Engineer: The target is an Lrp/AsnC family transcriptional regulator from Halosolutus: MGDSDTIDRELLLAVLDESQPATVPDLAASLDAHPMTVERHCERLQRSGEIRQCTGGAYTLSEGVRTDRTAAD

The starting binder is a nanobody: QVQLVESGGGLVQAGGSLRLSCTASGYISIFNSLAWYRQAPGKERELVAAITKDGSTNYADSVKGRFTISRDNTKNTVSLQMDSLKPEDTAVYYCNAELYVPVTGSVLEFWGQGTQVTVSS

Predicted complex (target, then binder):
Amino acid sequence: MGDSDTIDRELLLAVLDESQPATVPDLAASLDAHPMTVERHCERLQRSGEIRQCTGGAYTLSEGVRTDRTAAD
Amino acid sequence: QVQLVESGGGLVQAGGSLRLSCTASGYISIFNSLAWYRQAPGKERELVAAITKDGSTNYADSVKGRFTISRDNTKNTVSLQMDSLKPEDTAVYYCNAELYVPVTGSVLEFWGQGTQVTVSS
């Protein structure tokens, strides 16, 4: 593969921390990525226990997950 | 944690040139703004140059005409070409990236660890 379908794990987690609960379309808009690519990464992170899916399909960080971000609002 | 990594710093004679580069663990094309800041000992960190997603650039008055910021999305780098260097340019130079989060309207900000530039007279 080796194209633009790769999403940085830490960046996805930082965006999620800022915007959780966030849907795949929300994350895709922030990451300038295809929803299918985002969904694939979210499924992987869910399997690893780093994020979880809420009722209604949005994602949140699992308890104890730390991100490195700064909000400027 | 998001990683920005600077390189290209060093010691150079006044009048010389250096080129700084910055890379990210993800694609730099997603960032709304990429910038270089610098901080000399005992001074506040100051903006040196910035480049937006659309290619617009902005420079501090003290470096205008001598420094050029550029972005290469293919090589996943943002660079600062520094020409006609002066001793007062001596500082730690930091790469900075901003990501706009549409759903909240917030901007996430990321920093590198810095690279030292020393200009001798």

Where does it sit?

Analyst: It covers the target's helical residues E10, L11, A14, V15, E18, S19, D26, A29 and S30 and nearby loops, largely through CDR3. Numbering is sequential along each chain. Every structure and binding outcome here is computed, not measured.

Engineer: What does Y100N do in CDR3?

Analyst: Y100 only grazes target S30. Predicted binding is unchanged, so the parent sequence stays. Asparagine grazes the same residue, suggesting the ring is dispensable.

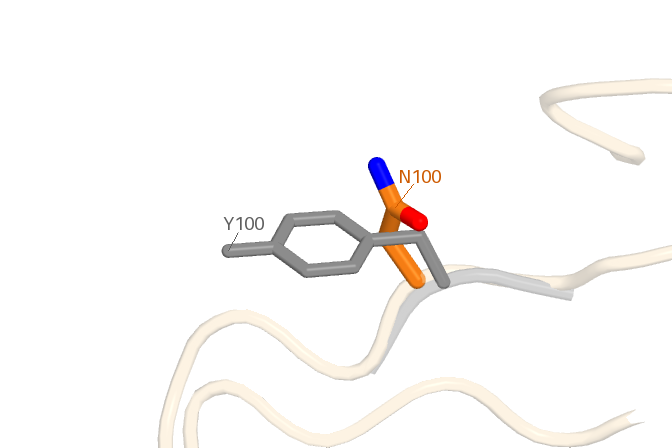
Y100N, with no target residue near enough to draw; close-ups show old side chains gray, new ones orange and target residues blue. Dashes in these pictures mark polar contacts in a single prediction; the text counts only contacts that most of the models share.

Engineer: And E109T?

Analyst: E109, in CDR3, has no stable target partner. The variant ranks about level and is set aside. Threonine merely brushes target T70.

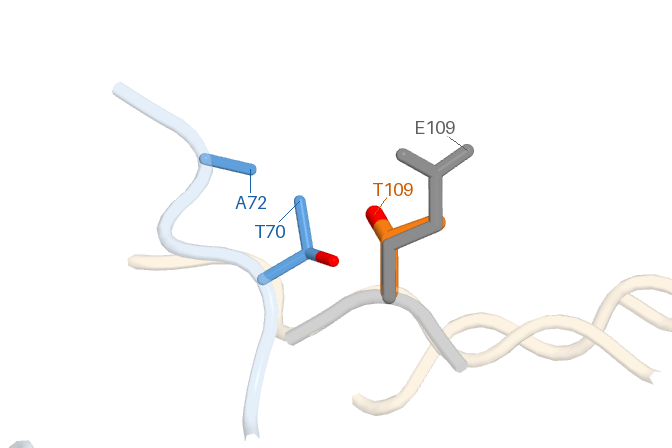
E109T with target T70 and A72.

Engineer: What about Y100N+T104R?

Analyst: Y100 skims target S30, while T104 in CDR3 rests against target S19. The modelled interface improves, and both mutations enter the parent sequence. Arginine keeps that contact and hydrogen-bonds to the target backbone at S19 and Q20. Since Y100N alone is neutral, this long hydrogen-bond donor probably supplies the gain.

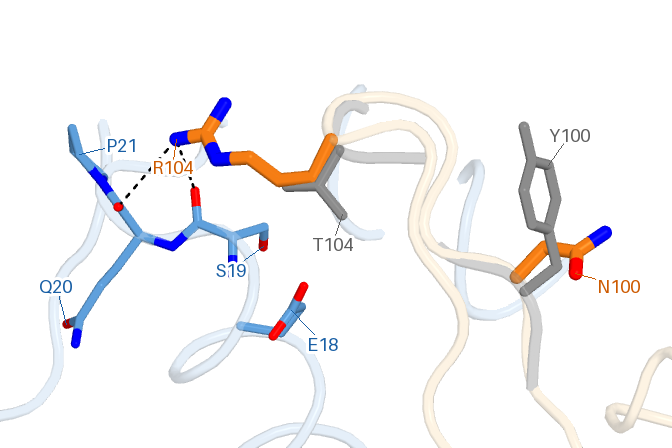
Y100N+T104R with target E18, S19, Q20 and P21.

Engineer: How does I30V+F110W fare?

Analyst: I30 in CDR1 touches target L11, and F110 in CDR3 touches target L11 and A14. Predicted affinity increases, so both mutations carry forward. Valine meets target L11 and L31, while tryptophan retains only L11. The hydrophobic fit may be better, but neither mutation can be credited alone.

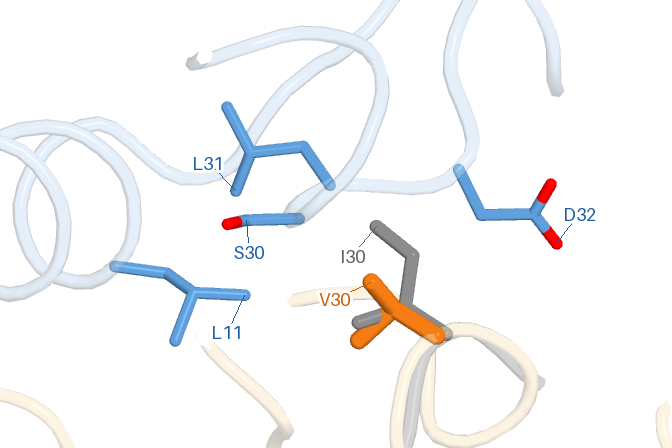
I30V with target L11, S30, L31 and D32.

Engineer: What happens with V101I?

Analyst: V101 in CDR3 lies against target E18. Predicted binding holds steady, and valine stays. Isoleucine also reaches target V15, to no evident benefit.

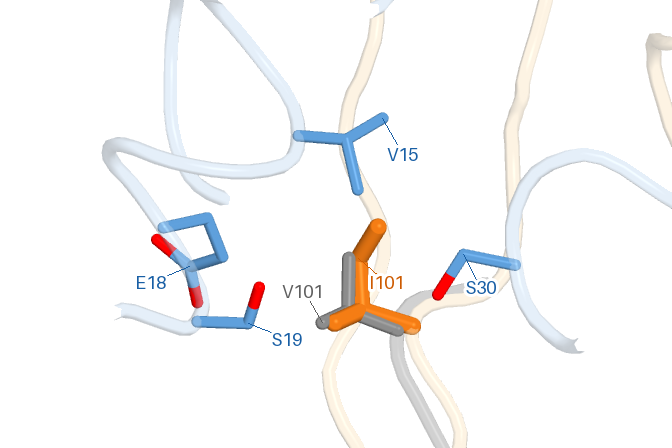
V101I with target V15, E18, S19 and S30.

Engineer: And Y27F+P102I?

Analyst: Y27 in CDR1 brushes target T6, and P102 in CDR3 sits against target S30. The predicted loss is large. Phenylalanine settles against T6, and isoleucine contacts target A29 and S30, with a backbone hydrogen bond to S30. Binder S25 loses its hydrogen bond to target D8. Removing proline's rigidity may matter, though that is not isolated.

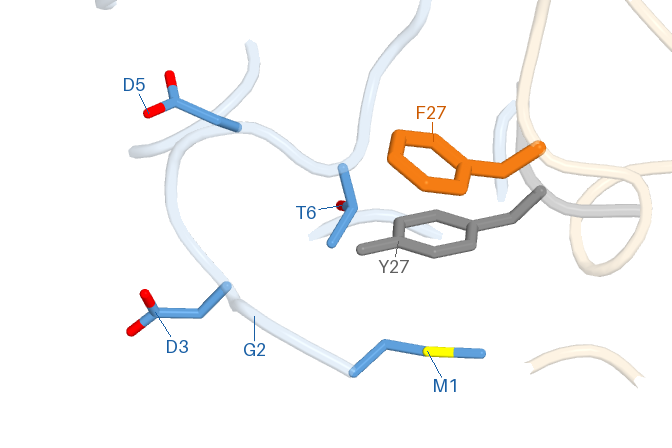
Y27F with target M1, D5 and T6.

Engineer: What about L99K+E109D?

Analyst: L99 in CDR3 leans on target L11, while E109 has no lasting contact. This variant ranks far lower. Lysine leaves L11 to touch target L31, bond to the S30 backbone and form a salt bridge with D32. Binder D109 stays unengaged, and the S25 bond disappears. The polar contacts may not repay the lost hydrophobic packing.

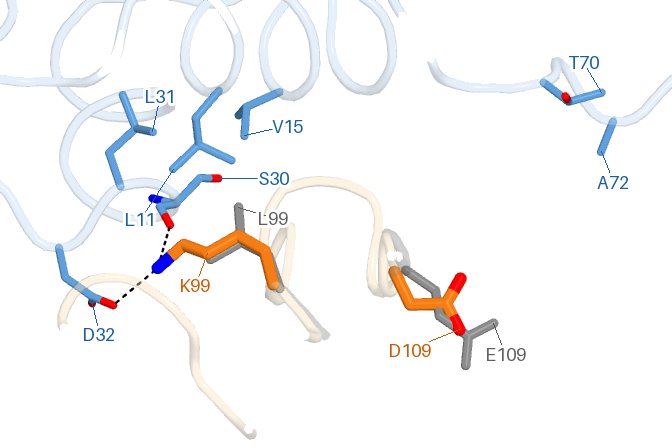
L99K+E109D with target L11, S30, L31, D32 and T70.

Engineer: How about V30L+K53V?

Analyst: V30 touches target L11 and L31, and K53 in CDR2 forms a salt bridge with target D32. The modelled interface deteriorates sharply. Leucine keeps only L11, and both the salt bridge and the binder's S25 bond vanish. Lost charge pairing, poorer fit or both could be responsible.

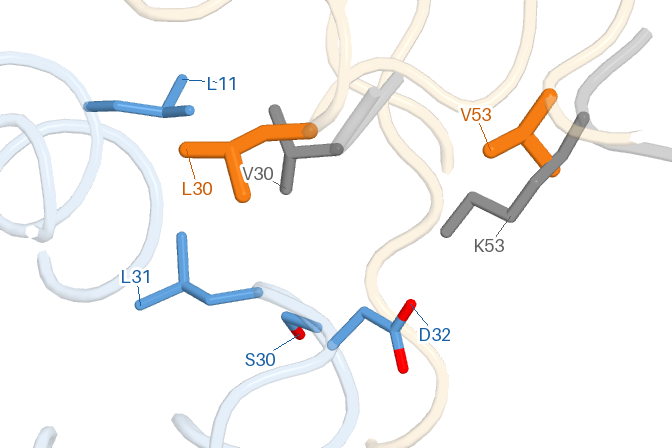
V30L+K53V with target L11, L31 and D32.

Engineer: What does G26N+V107M do?

Analyst: G26 in CDR1 grazes target D8, and V107 in CDR3 has no steady partner. The pair is predicted to diminish binding. Asparagine presses against D8 and binder S25 loses its bond there, while methionine finds no partner. Crowding near D8 is one possible cause.

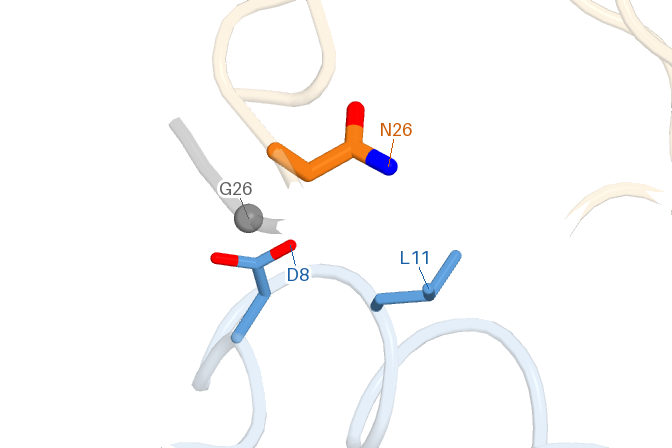
G26N with target D8 and L11.

Engineer: And S106G?

Analyst: S106 in CDR3 hydrogen-bonds to target E18. Predicted affinity decreases steeply. Glycine hardly reaches E18, having no hydroxyl to offer the carboxylate, and may also loosen the loop.

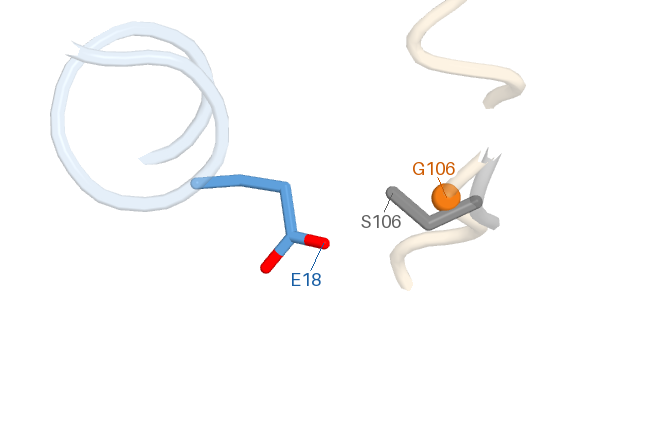
S106G with target E18.

Engineer: What comes of G26Y?

Analyst: The glycine makes only glancing contact with target D8. The variant ranks lower. Tyrosine lies against target D8 and L11, but binder V2 loses target E10 and binder S25 loses D8. Bulk here seems to disturb its neighbours.

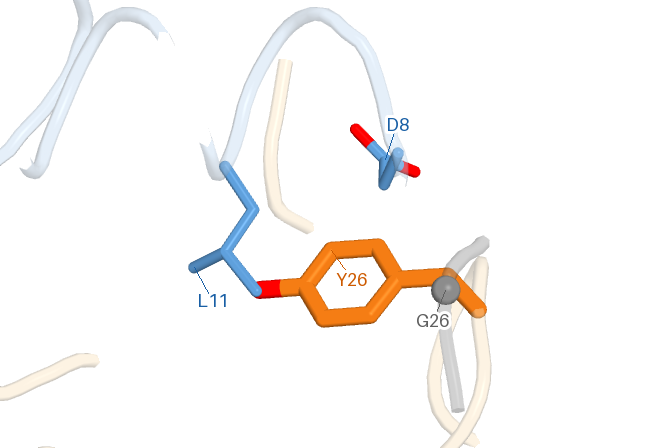
G26Y with target D8 and L11.

Engineer: And R104E?

Analyst: R104 bonds to the target backbone at S19 and Q20. The result is a predicted loss. Glutamate still touches S19 but cannot donate those hydrogen bonds, which likely explains it.

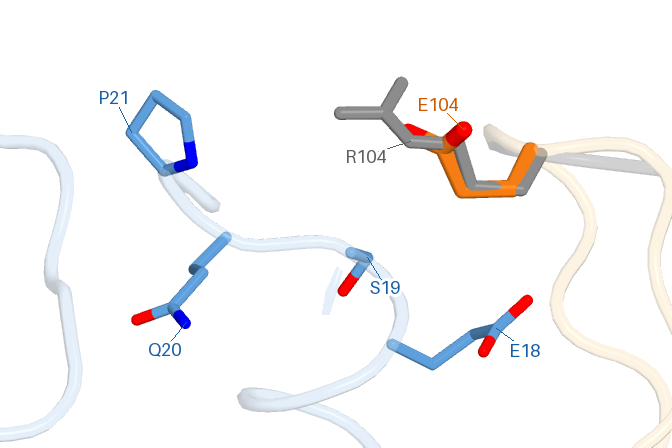
R104E with target E18, S19, Q20 and P21.

Engineer: How does P102Q+S106T fare?

Analyst: P102 rests on target S30, and S106 bonds to target E18. The pair is predicted to diminish binding greatly. Threonine keeps the E18 bond, and glutamine meets target A29 with a backbone bond to S30, though the binder's S25 bond goes. Both variants lacking this proline suffer, hinting that it shapes the loop, but each carries another mutation.

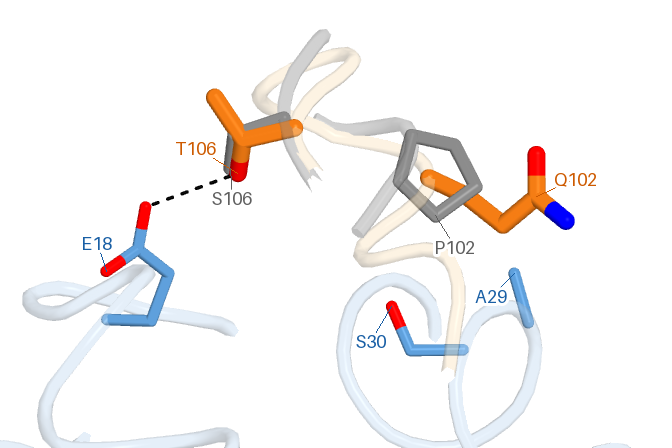
P102Q+S106T with target E18, A29 and S30.

Engineer: What about G26D+L108I?

Analyst: G26 skims target D8, while L108 in CDR3 covers target A14, V15 and E18. The modelled interface deteriorates. Aspartate puts a like charge against D8, and isoleucine trades A14 for target R69. Binder S25 loses its bond, and binder L99 leaves target L11. Repulsion and altered packing are both plausible causes.

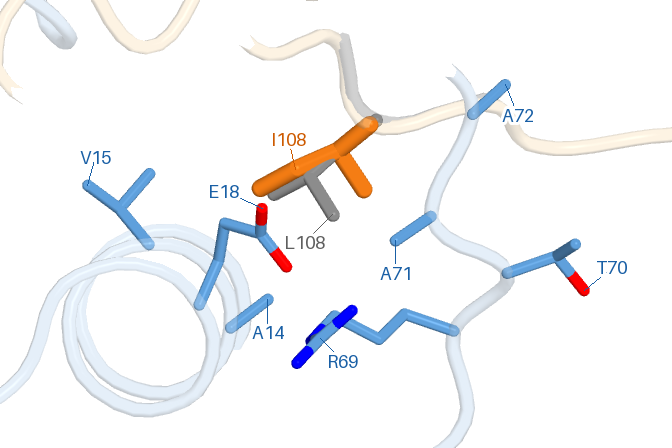
L108I with target A14, V15, E18 and R69.

Engineer: And F31D+R104Y?

Analyst: F31 in CDR1 brushes target L11, and R104 bonds to the target backbone at S19 and Q20. This ranks far lower. The binder has no reliable placement, so contacts cannot explain why. A charge beside L11 or the loss of arginine might contribute.

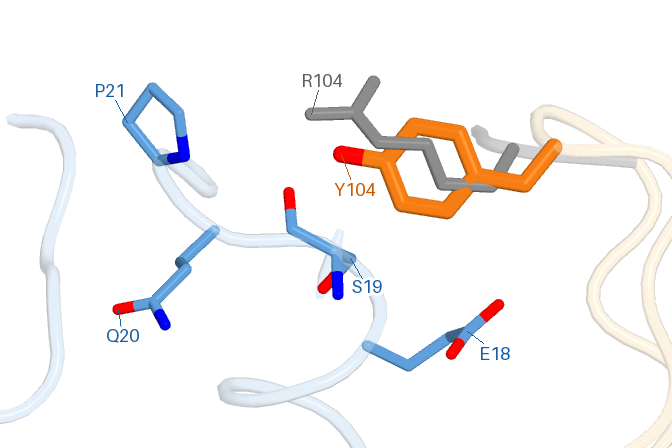
R104Y laid onto the parent sequence's pose, with target E18, S19, Q20 and P21.

Engineer: What does N100G do?

Analyst: N100 only skims target S30. There is a large predicted loss, and the binding position becomes uncertain. Since tyrosine and asparagine both serve here, glycine may make CDR3 too flexible.

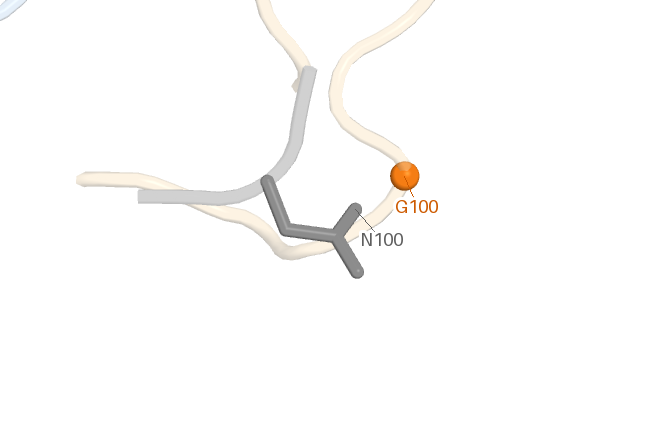
N100G laid onto the parent sequence's pose, with no target residue near enough to draw.

Engineer: And F31Y?

Analyst: F31 lightly touches target L11. The mutation is predicted to boost binding and joins the parent sequence. Tyrosine sits more fully against L11, the probable source of the gain. Binder L108 loses target A14, and the binder's S25 bond goes too, so losing that bond alone is unlikely to explain the earlier declines.

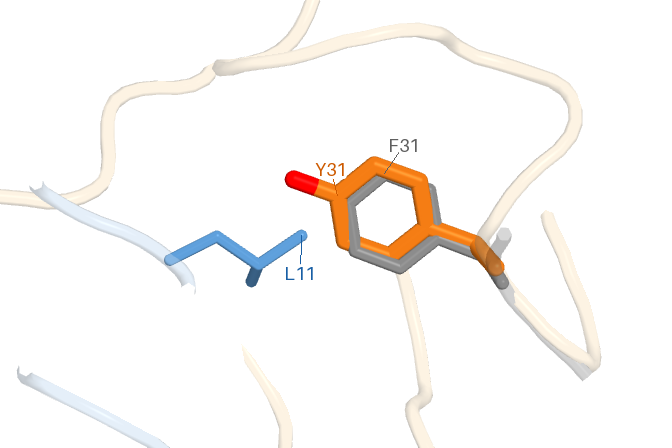
F31Y with target L11.

Engineer: Which design ranks highest overall?

Analyst: I30V+F31Y+Y100N+T104R+F110W ranks far higher than the start, with a confidently predicted interface: QVQLVESGGGLVQAGGSLRLSCTASGYISVYNSLAWYRQAPGKERELVAAITKDGSTNYADSVKGRFTISRDNTKNTVSLQMDSLKPEDTAVYYCNAELNVPVRGSVLEWWGQGTQVTVSS

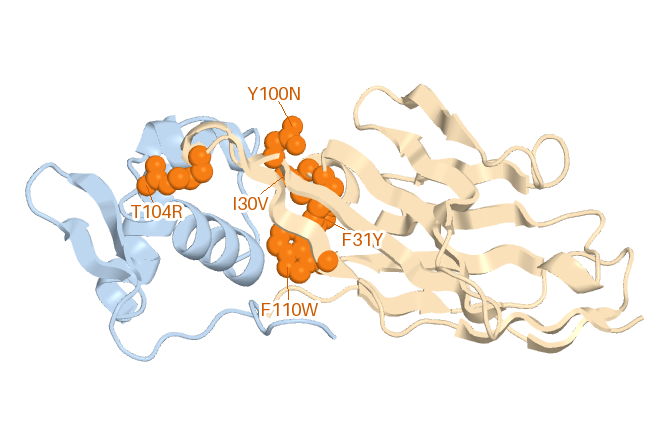
The final complex, target pale blue and binder pale orange, with side chains that differ from the start as orange spheres.

Engineer: What does this target want from a binder?

Analyst: The predictions favor hydrophobic and aromatic side chains around target L11, supplied by binder V2, V30, Y31, L99 and W110, with binder L108 on target V15. Around that patch they favor specific polar partners: binder S106's hydroxyl for target E18, binder R104's donors for the target S19 backbone, and probably binder K53's positive charge for target D32.

They also favor keeping the binder's G26 and, less certainly, P102. They disfavor glycine at binder positions 100 and 106, glutamate at 104, and possibly charged replacements facing target L11. Extra contacts alone do not ensure a predicted gain.